Interviewer: The target is a response regulator from an Acidobacteriota bacterium, possibly just one domain: MGLRPSGCLLGRRRGSSVMERPTVLLVEDNRLLRWCVSCALNSGGCSVLAPETVEEALRLMPGQKFNVLVTDCRLTDGHDGFEILARIREQYPQISSILISAESDPQLTMRAQQAGFNVIIEKPCPVAEIVGAVHALAGVTP

The starting binder is a nanobody, numbered sequentially rather than by an antibody scheme: QVQLVESGGGLVQPGRSLRLSCAASGYTIKYLIMAWYRQAPGKQRELVASITSKGRAIYADSVKGRFTISRDNGKNTVYLQMNSLKPEDTAVYYCNVVNSNYWGQGTQVTVSS

The two are predicted to dock like this:
Amino acid sequence: MGLRPSGCLLGRRRGSSVMERPTVLLVEDNRLLRWCVSCALNSGGCSVLAPETVEEALRLMPGQKFNVLVTDCRLTDGHDGFEILARIREQYPQISSILISAESDPQLTMRAQQAGFNVIIEKPCPVAEIVGAVHALAGVTP
Amino acid sequence: QVQLVESGGGLVQPGRSLRLSCAASGYTIKYLIMAWYRQAPGKQRELVASITSKGRAIYADSVKGRFTISRDNGKNTVYLQMNSLKPEDTAVYYCNVVNSNYWGQGTQVTVSS
Repeated sequence: MGLRPSGCLLGRRRGSSVMERPTVLLVEDNRLLRWCVSCALNSGGCSVLAPETVEEALRLMPGQKFNVLVTDCRLTDGHDGFEILARIREQYPQISSILISAESDPQLTMRAQQAGFNVIIEKPCPVAEIVGAVHALAGVTP
Repeated sequence: QVQLVESGGGLVQPGRSLRLSCAASGYTIKYLIMAWYRQAPGKQRELVASITSKGRAIYADSVKGRFTISRDNGKNTVYLQMNSLKPEDTAVYYCNVVNSNYWGQGTQVTVSS
């Protein structure tokens, strides 16, 4: 596992932050990592849906609106993050997206950009990097 | 409000250099893949160069070896150094988060004798 949970309670301006919470679809098949990232995103002011499988993610999409996709590059069930982005963009063509990968070669970077990803994060990484990227993308979304 | 403001364009002779700047406000670019695009009259906008949060850069074939993208996360700014400029580099240049649908006004670069 390349990530650790941050238990840090962040300080935000007083008042409600509910109207500004990014809505995140997190697709990560590693149970421990999925739990750690979900906890950090929730603590960082995001609303997170973290299905256990790609099939569950696809089933849930019609009833939900998402601002940001966070997906692992490779998934153990034979799907990959590129396939997931392509499927999700059929319904959410303007979704912002983050690819998390253990690979760092330039061809992956080019492929991810061509597929429509906005961010690539290399494992291992601090969970704060994922949370920060989500918030940065939420600020750019019209 | 989130803004990206491009600057540094101008009219230059072939073979000369320009440096473009892109200042971001309203959010941090620290974690994002940033890119320069260009659009010549009557053509589609095309990617010129991109740079990851860790500094890994990718270039269009037409600019490799002549252009350099860089970033200064402390100043929340991205740069494009353009050397050995050619008339076909004439375009409006835009800075953006890669694959974003929001576009500013850009900065005009004209390379002409």

Where do they meet?

Designer: The nanobody covers a target strand around Val119, the helix carrying Thr109 and Gln113, and the last helix, from Glu129 to Val140. Every structure and binding effect here is computed, not measured.

Interviewer: What about serine in place of Arg56 and valine in place of Ile58, in the binder's CDR2?

Designer: That is predicted to be damaging. Arg56 hydrogen-bonds to the target's Ser104 backbone and touches Pro106, while serine holds no lasting contact. Ile58 rests against the target's Thr109 and Met110, but valine only grazes Met110. Both replacements seem too short, and the start remains the working design.

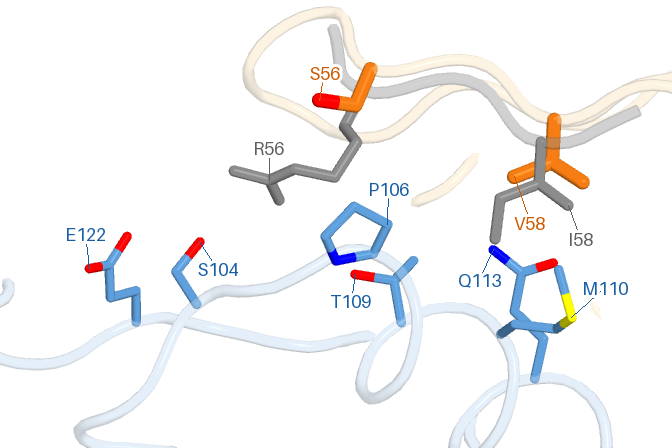
Serine in place of Arg56 and valine in place of Ile58 near the target's Ser104 and Met110, with old side chains gray, new ones orange and target residues blue. Only one of the repeated predictions is pictured each time, with dashes for its possible hydrogen bonds; some don't hold up in repeat predictions, and the text doesn't count them.

Interviewer: And tyrosine in place of Leu32, in CDR1, with leucine in place of Val98, in CDR3?

Designer: The pair is predicted to be severely damaging. Leu32 lies against the target's Ala136 and Leu137, and Val98 against its Gln113 and Asn118. The larger side chains may not fit, but this design has no reliable placement from which to tell.

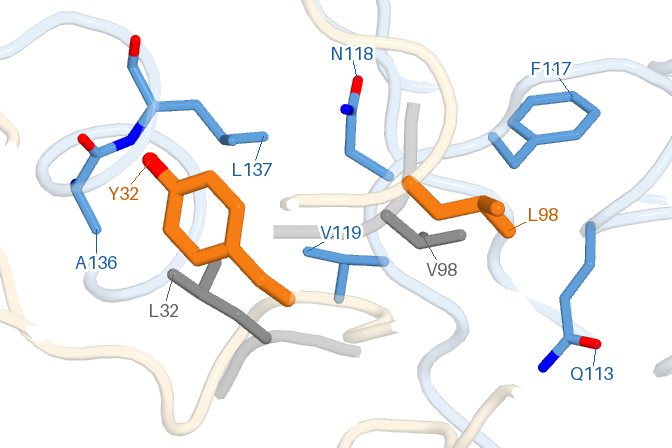
Tyrosine in place of Leu32 and leucine in place of Val98, with the target's Asn118 and Leu137.

Interviewer: How about asparagine in place of Tyr27, in CDR1, and serine in place of Asn101, in CDR3?

Designer: This is predicted to be strongly advantageous, and both swaps enter the working design. Tyr27 leans on the target's Val140, whereas asparagine hydrogen-bonds to its Ala136 backbone and touches Gly139. The binder's Val2 gains a backbone bond with Gly139, and its Tyr102 meets Val140. A small polar group probably suits the exposed backbone at this helix end. Position 101 hardly reaches the target either way, though neither swap is tested alone.

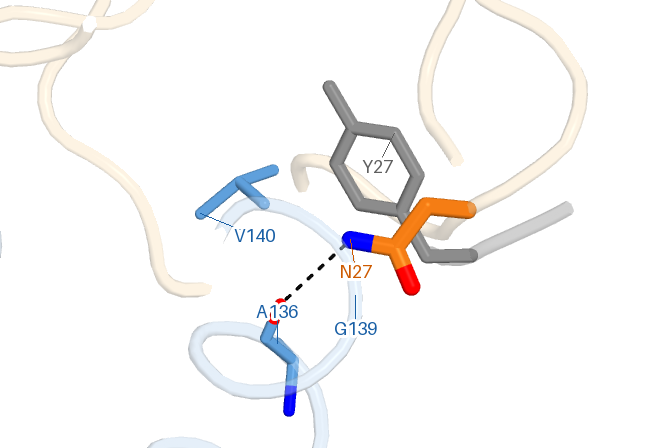
Asparagine in place of Tyr27 beside the target's Ala136, Gly139 and Val140.

Interviewer: What of leucine in place of Tyr31, in CDR1, with phenylalanine in place of Tyr102, in CDR3?

Designer: Heavy damage is predicted. Leucine touches the same target residues as Tyr31, namely Glu129, Gly132 and Ala133, so those contacts don't explain it. Phenylalanine shifts from the target's Val140 to Thr141 and Pro142, and the binder's Asn27 loses its hold, suggesting a disturbed fit at the helix end.

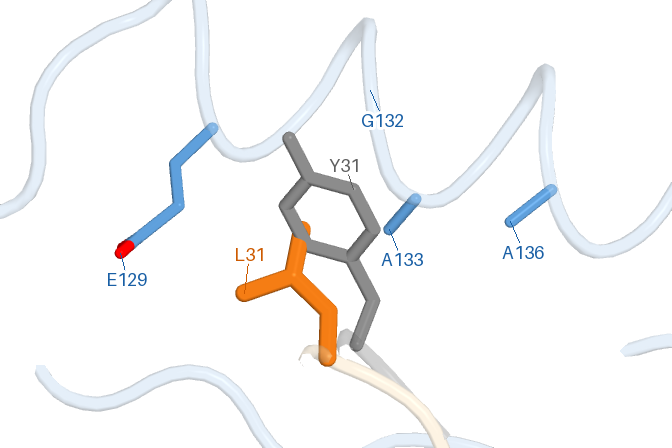
Leucine in place of Tyr31 near the target's Glu129, Gly132 and Ala133.

Interviewer: Suppose we take histidine in place of Ile33, in CDR1, and tyrosine in place of Arg56?

Designer: These are predicted to be tolerated, with little change. Ile33 spans the target's Gln113 and Asn118 through Ile120, pairing backbones with Asn118. Histidine keeps Val119 and Ile120 and bonds to the Ile120 backbone instead. Arg56, which in the working design forms a salt bridge with the target's Glu122, gives way to a ring against Pro106. The new contacts may offset the lost ones, and neither swap is kept.

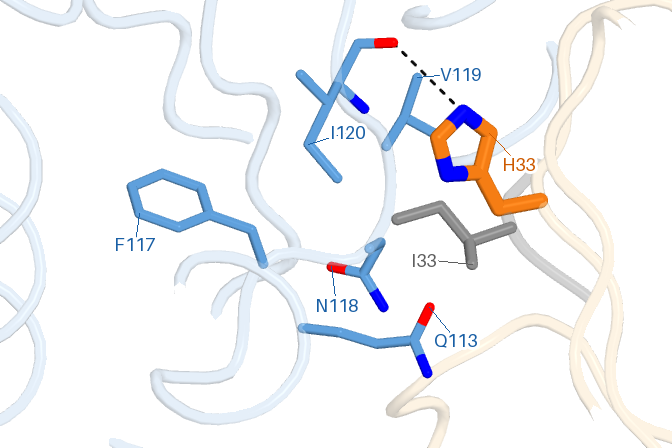
Histidine in place of Ile33 beside the target's Asn118, Val119 and Ile120.

Interviewer: And tyrosine in place of Asn27, with serine in place of Arg56?

Designer: That design is predicted to suffer badly. Tyrosine returns to the target's Val140, giving up the Ala136 bond, and the binder's Val2 and Tyr102 lose their gains there. Serine also drops the salt bridge to the target's Glu122, so both edges of the interface lose polar contacts.

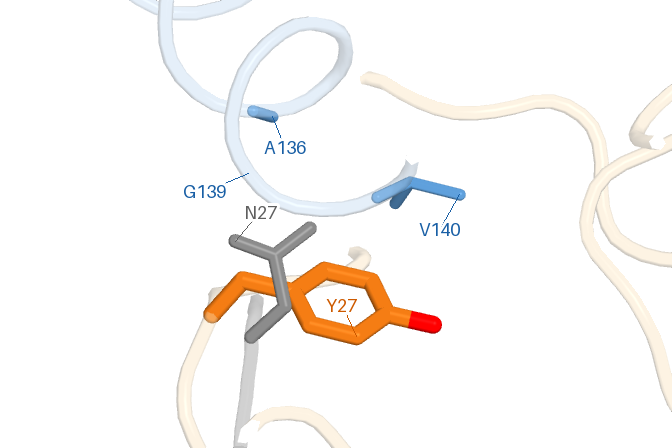
Tyrosine in place of Asn27 near the target's Ala136 and Val140.

Interviewer: What happens with histidine in place of Lys54, in CDR2, and leucine in place of Ile58?

Designer: They are predicted to be advantageous, and both join the working design. Lys54 forms a salt bridge with the target's Glu129. Histidine hydrogen-bonds to that residue and also lies against Glu122, bonding to its backbone. Leucine keeps the target's Thr109 and Met110 and adds Pro106, plausibly covering this largely nonpolar patch better. Either swap could supply the gain.

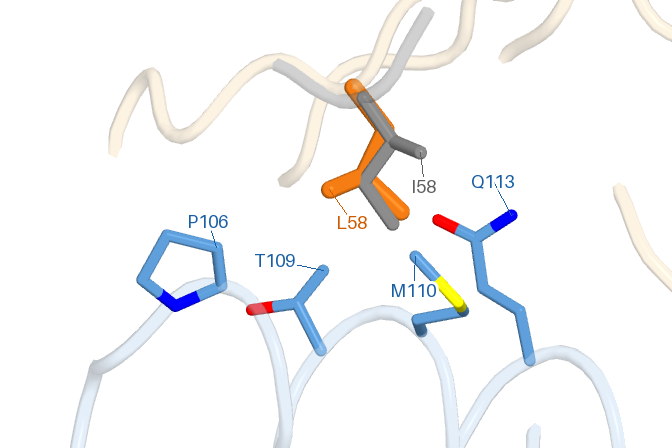
Leucine in place of Ile58 against the target's Pro106, Thr109 and Met110.

Interviewer: How does tyrosine in place of Asn27 fare with glutamine in place of Leu58?

Designer: It is predicted to be very damaging. Tyrosine again trades the target's Ala136 bond for contact with Val140. Glutamine bonds to the target's Pro106 backbone but gives up leucine's nonpolar cover, and the binder's His54 comes away from Glu122. The new hydrogen bond appears to be poor compensation.

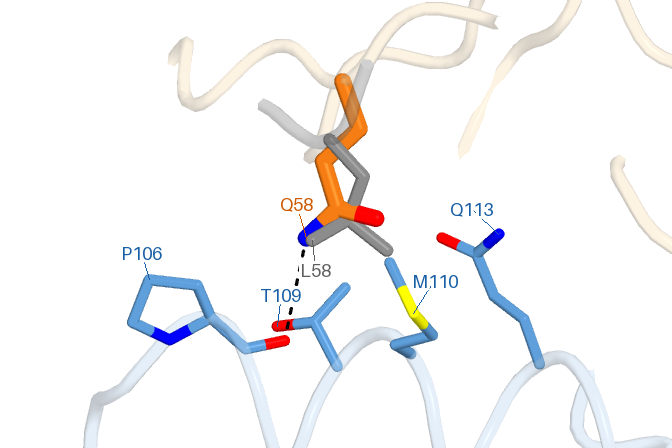
Glutamine in place of Leu58 near the target's Pro106, Thr109 and Met110.

Interviewer: And tryptophan in place of Thr28, in CDR1, with serine in place of Leu58?

Designer: Here the predicted damage is large. Thr28 only brushes the target's Ala136. Tryptophan reaches Val140, but the binder's neighboring Asn27 loses its contacts, perhaps displaced by the bulk. Serine scarcely reaches the patch that Leu58 covers.

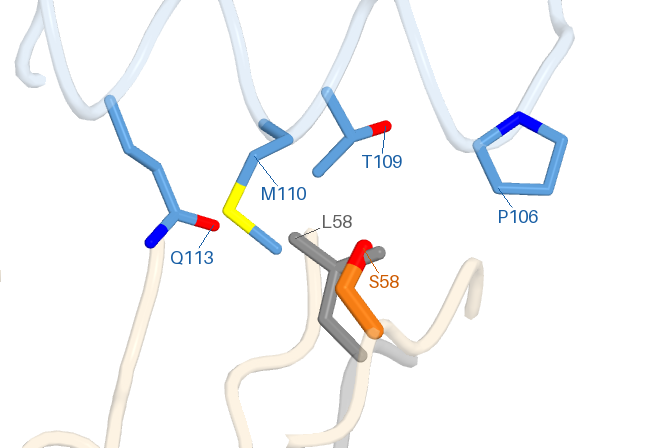
Serine in place of Leu58 facing the target's Pro106, Thr109 and Met110.

Interviewer: What about glutamate in place of Tyr31 and glycine in place of Ile33?

Designer: Together they are predicted to be severely damaging. No dependable arrangement of the complex emerges, so explanations are tentative. Glutamate would bring negative charge near the target's Glu129, and glycine would remove the side chain covering its strand.

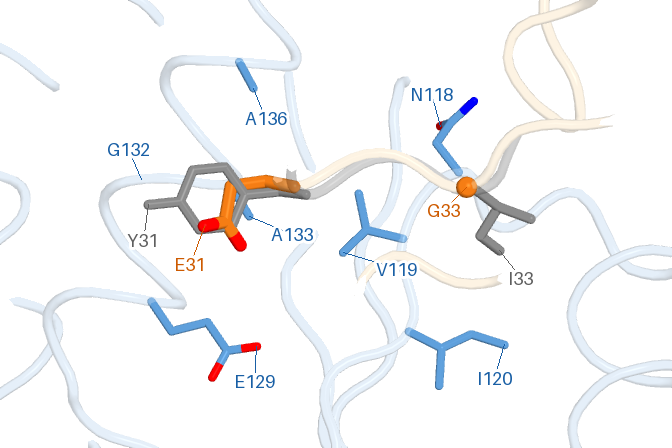
Glutamate in place of Tyr31 and glycine in place of Ile33, laid onto the earlier design's pose near the target's Val119 and Glu129.

Interviewer: Consider valine in place of Ile33, with tryptophan in place of Ser50, in CDR2.

Designer: This is predicted to be highly damaging. Valine keeps the target's Asn118 and Val119 but loses Gln113, Ile120 and the backbone bond. Tryptophan presses against the target's Thr109 and Gln113 without serine's hydrogen bond to Gln113. The ring may crowd the center, since the binder's Val98 loses Gln113 too.

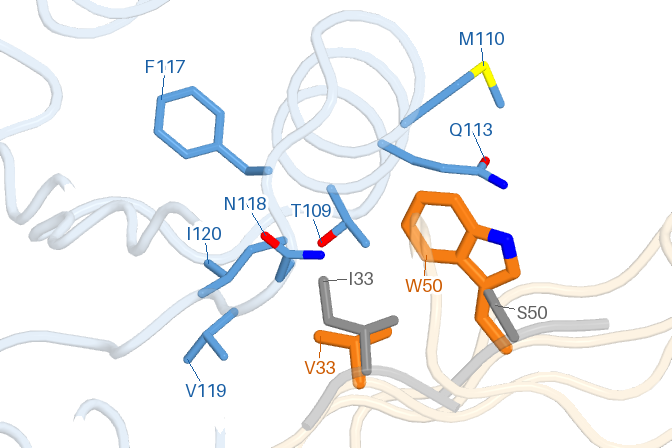
Valine in place of Ile33 and tryptophan in place of Ser50 around the target's Gln113 and Val119.

Interviewer: And asparagine in place of Ser50, with proline in place of Arg56?

Designer: Again, the prediction is heavy damage. Asparagine preserves the bond to the target's Gln113. Proline touches the target's Pro106 but loses arginine's bonds to Ser104 and Glu122, and the binder's His54 also leaves Glu122. Proline may distort the loop, though asparagine could share the blame.

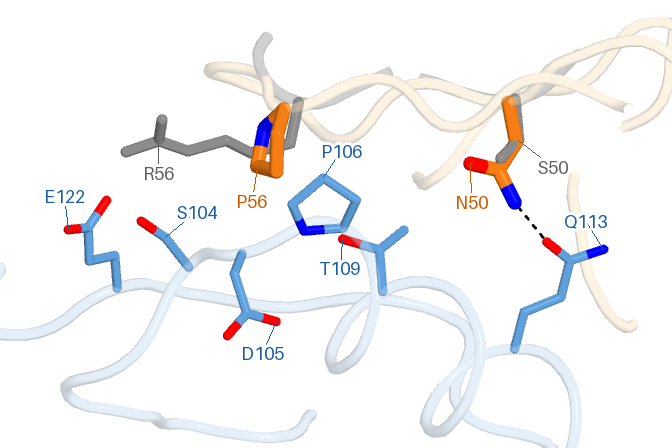
Proline in place of Arg56 and asparagine in place of Ser50 near the target's Pro106, Gln113 and Glu122.

Interviewer: What of lysine in place of His54 and serine in place of Arg56?

Designer: That combination is predicted to be damaging. Lysine only skims the target's Glu122 and Glu129, both bonded by histidine, and serine keeps none of arginine's contacts. Positive charge near these acids seems insufficient without a good fit.

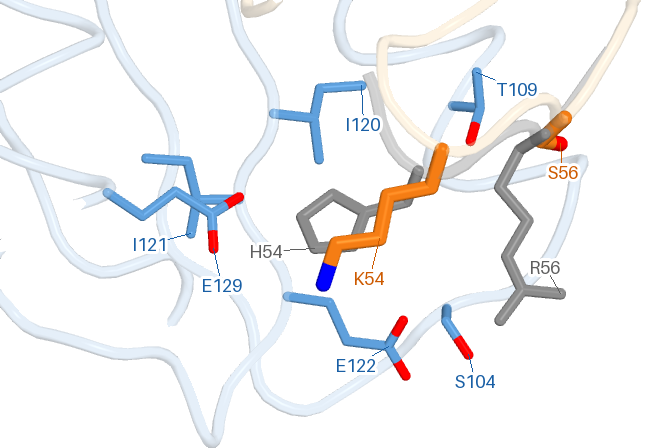
Lysine in place of His54 and serine in place of Arg56 near the target's Ser104, Glu122 and Glu129.

Interviewer: And tyrosine in place of Asn27 with serine in place of Arg56, now alongside His54 and Leu58?

Designer: It is still predicted to be very damaging. The bonds to the target's Ala136, Ser104 and Glu122 disappear. Designs with Ser56 lose less when their other swap is in CDR2, which suggests that position 27 matters considerably.

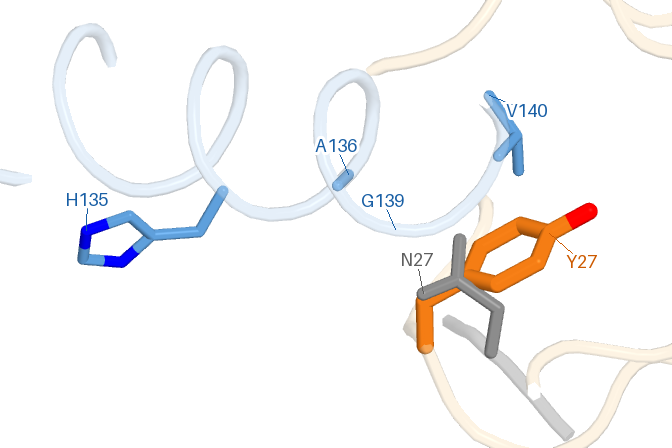
Tyrosine in place of Asn27 near the target's Ala136, Gly139 and Val140.

Interviewer: How about leucine in place of Tyr31 with alanine in place of Arg56?

Designer: Those swaps are predicted to be strongly damaging. Leucine again keeps tyrosine's partners, although a flat ring may suit the target's small Gly132 and Ala133 better. Alanine cannot reach the target's Ser104 or Glu122, and the binder's His54 loses its backbone bond there.

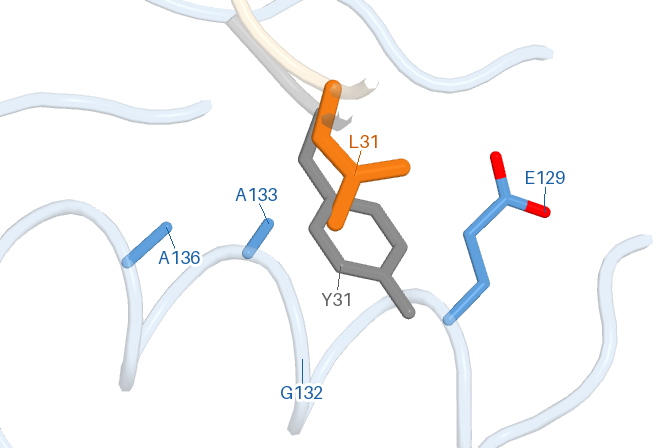
Leucine in place of Tyr31 beside the target's Glu129, Gly132 and Ala133.

Interviewer: Which design comes out best overall?

Designer: The one carrying Asn27, His54, Leu58 and Ser101, with a confidently modelled interface and a large predicted advantage over the start: QVQLVESGGGLVQPGRSLRLSCAASGNTIKYLIMAWYRQAPGKQRELVASITSHGRALYADSVKGRFTISRDNGKNTVYLQMNSLKPEDTAVYYCNVVNSSYWGQGTQVTVSS

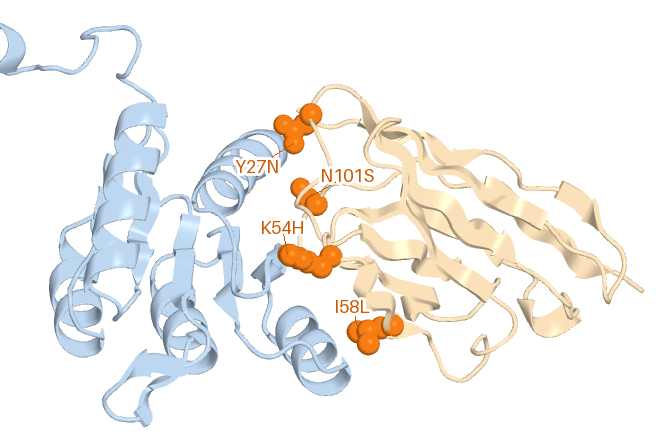
The whole final complex, with the target pale blue, the binder pale orange and side chains that differ from the start as orange spheres.

Interviewer: So what does this target want from a binder?

Designer: With swaps always paired, single preferences are inferences. At the center, the predictions favor the binder's Ile33, Val98 and Asn99 bonding to the target around Asn118, and a small polar Ser50 facing Gln113. Along the target's last helix, they favor aromatic Tyr31 and Tyr102, nonpolar Leu32, and a compact hydrogen-bonding Asn27. In CDR2, they favor His54 between the target's Glu122 and Glu129, a long Arg56 reaching Ser104 and Glu122, and nonpolar Leu58 over Pro106, Thr109 and Met110.

They disfavor added bulk at binder positions 27, 28, 32, 50 and 98, leucine or glutamate at 31, smaller side chains at 33 and 56, and short or polar ones at 58.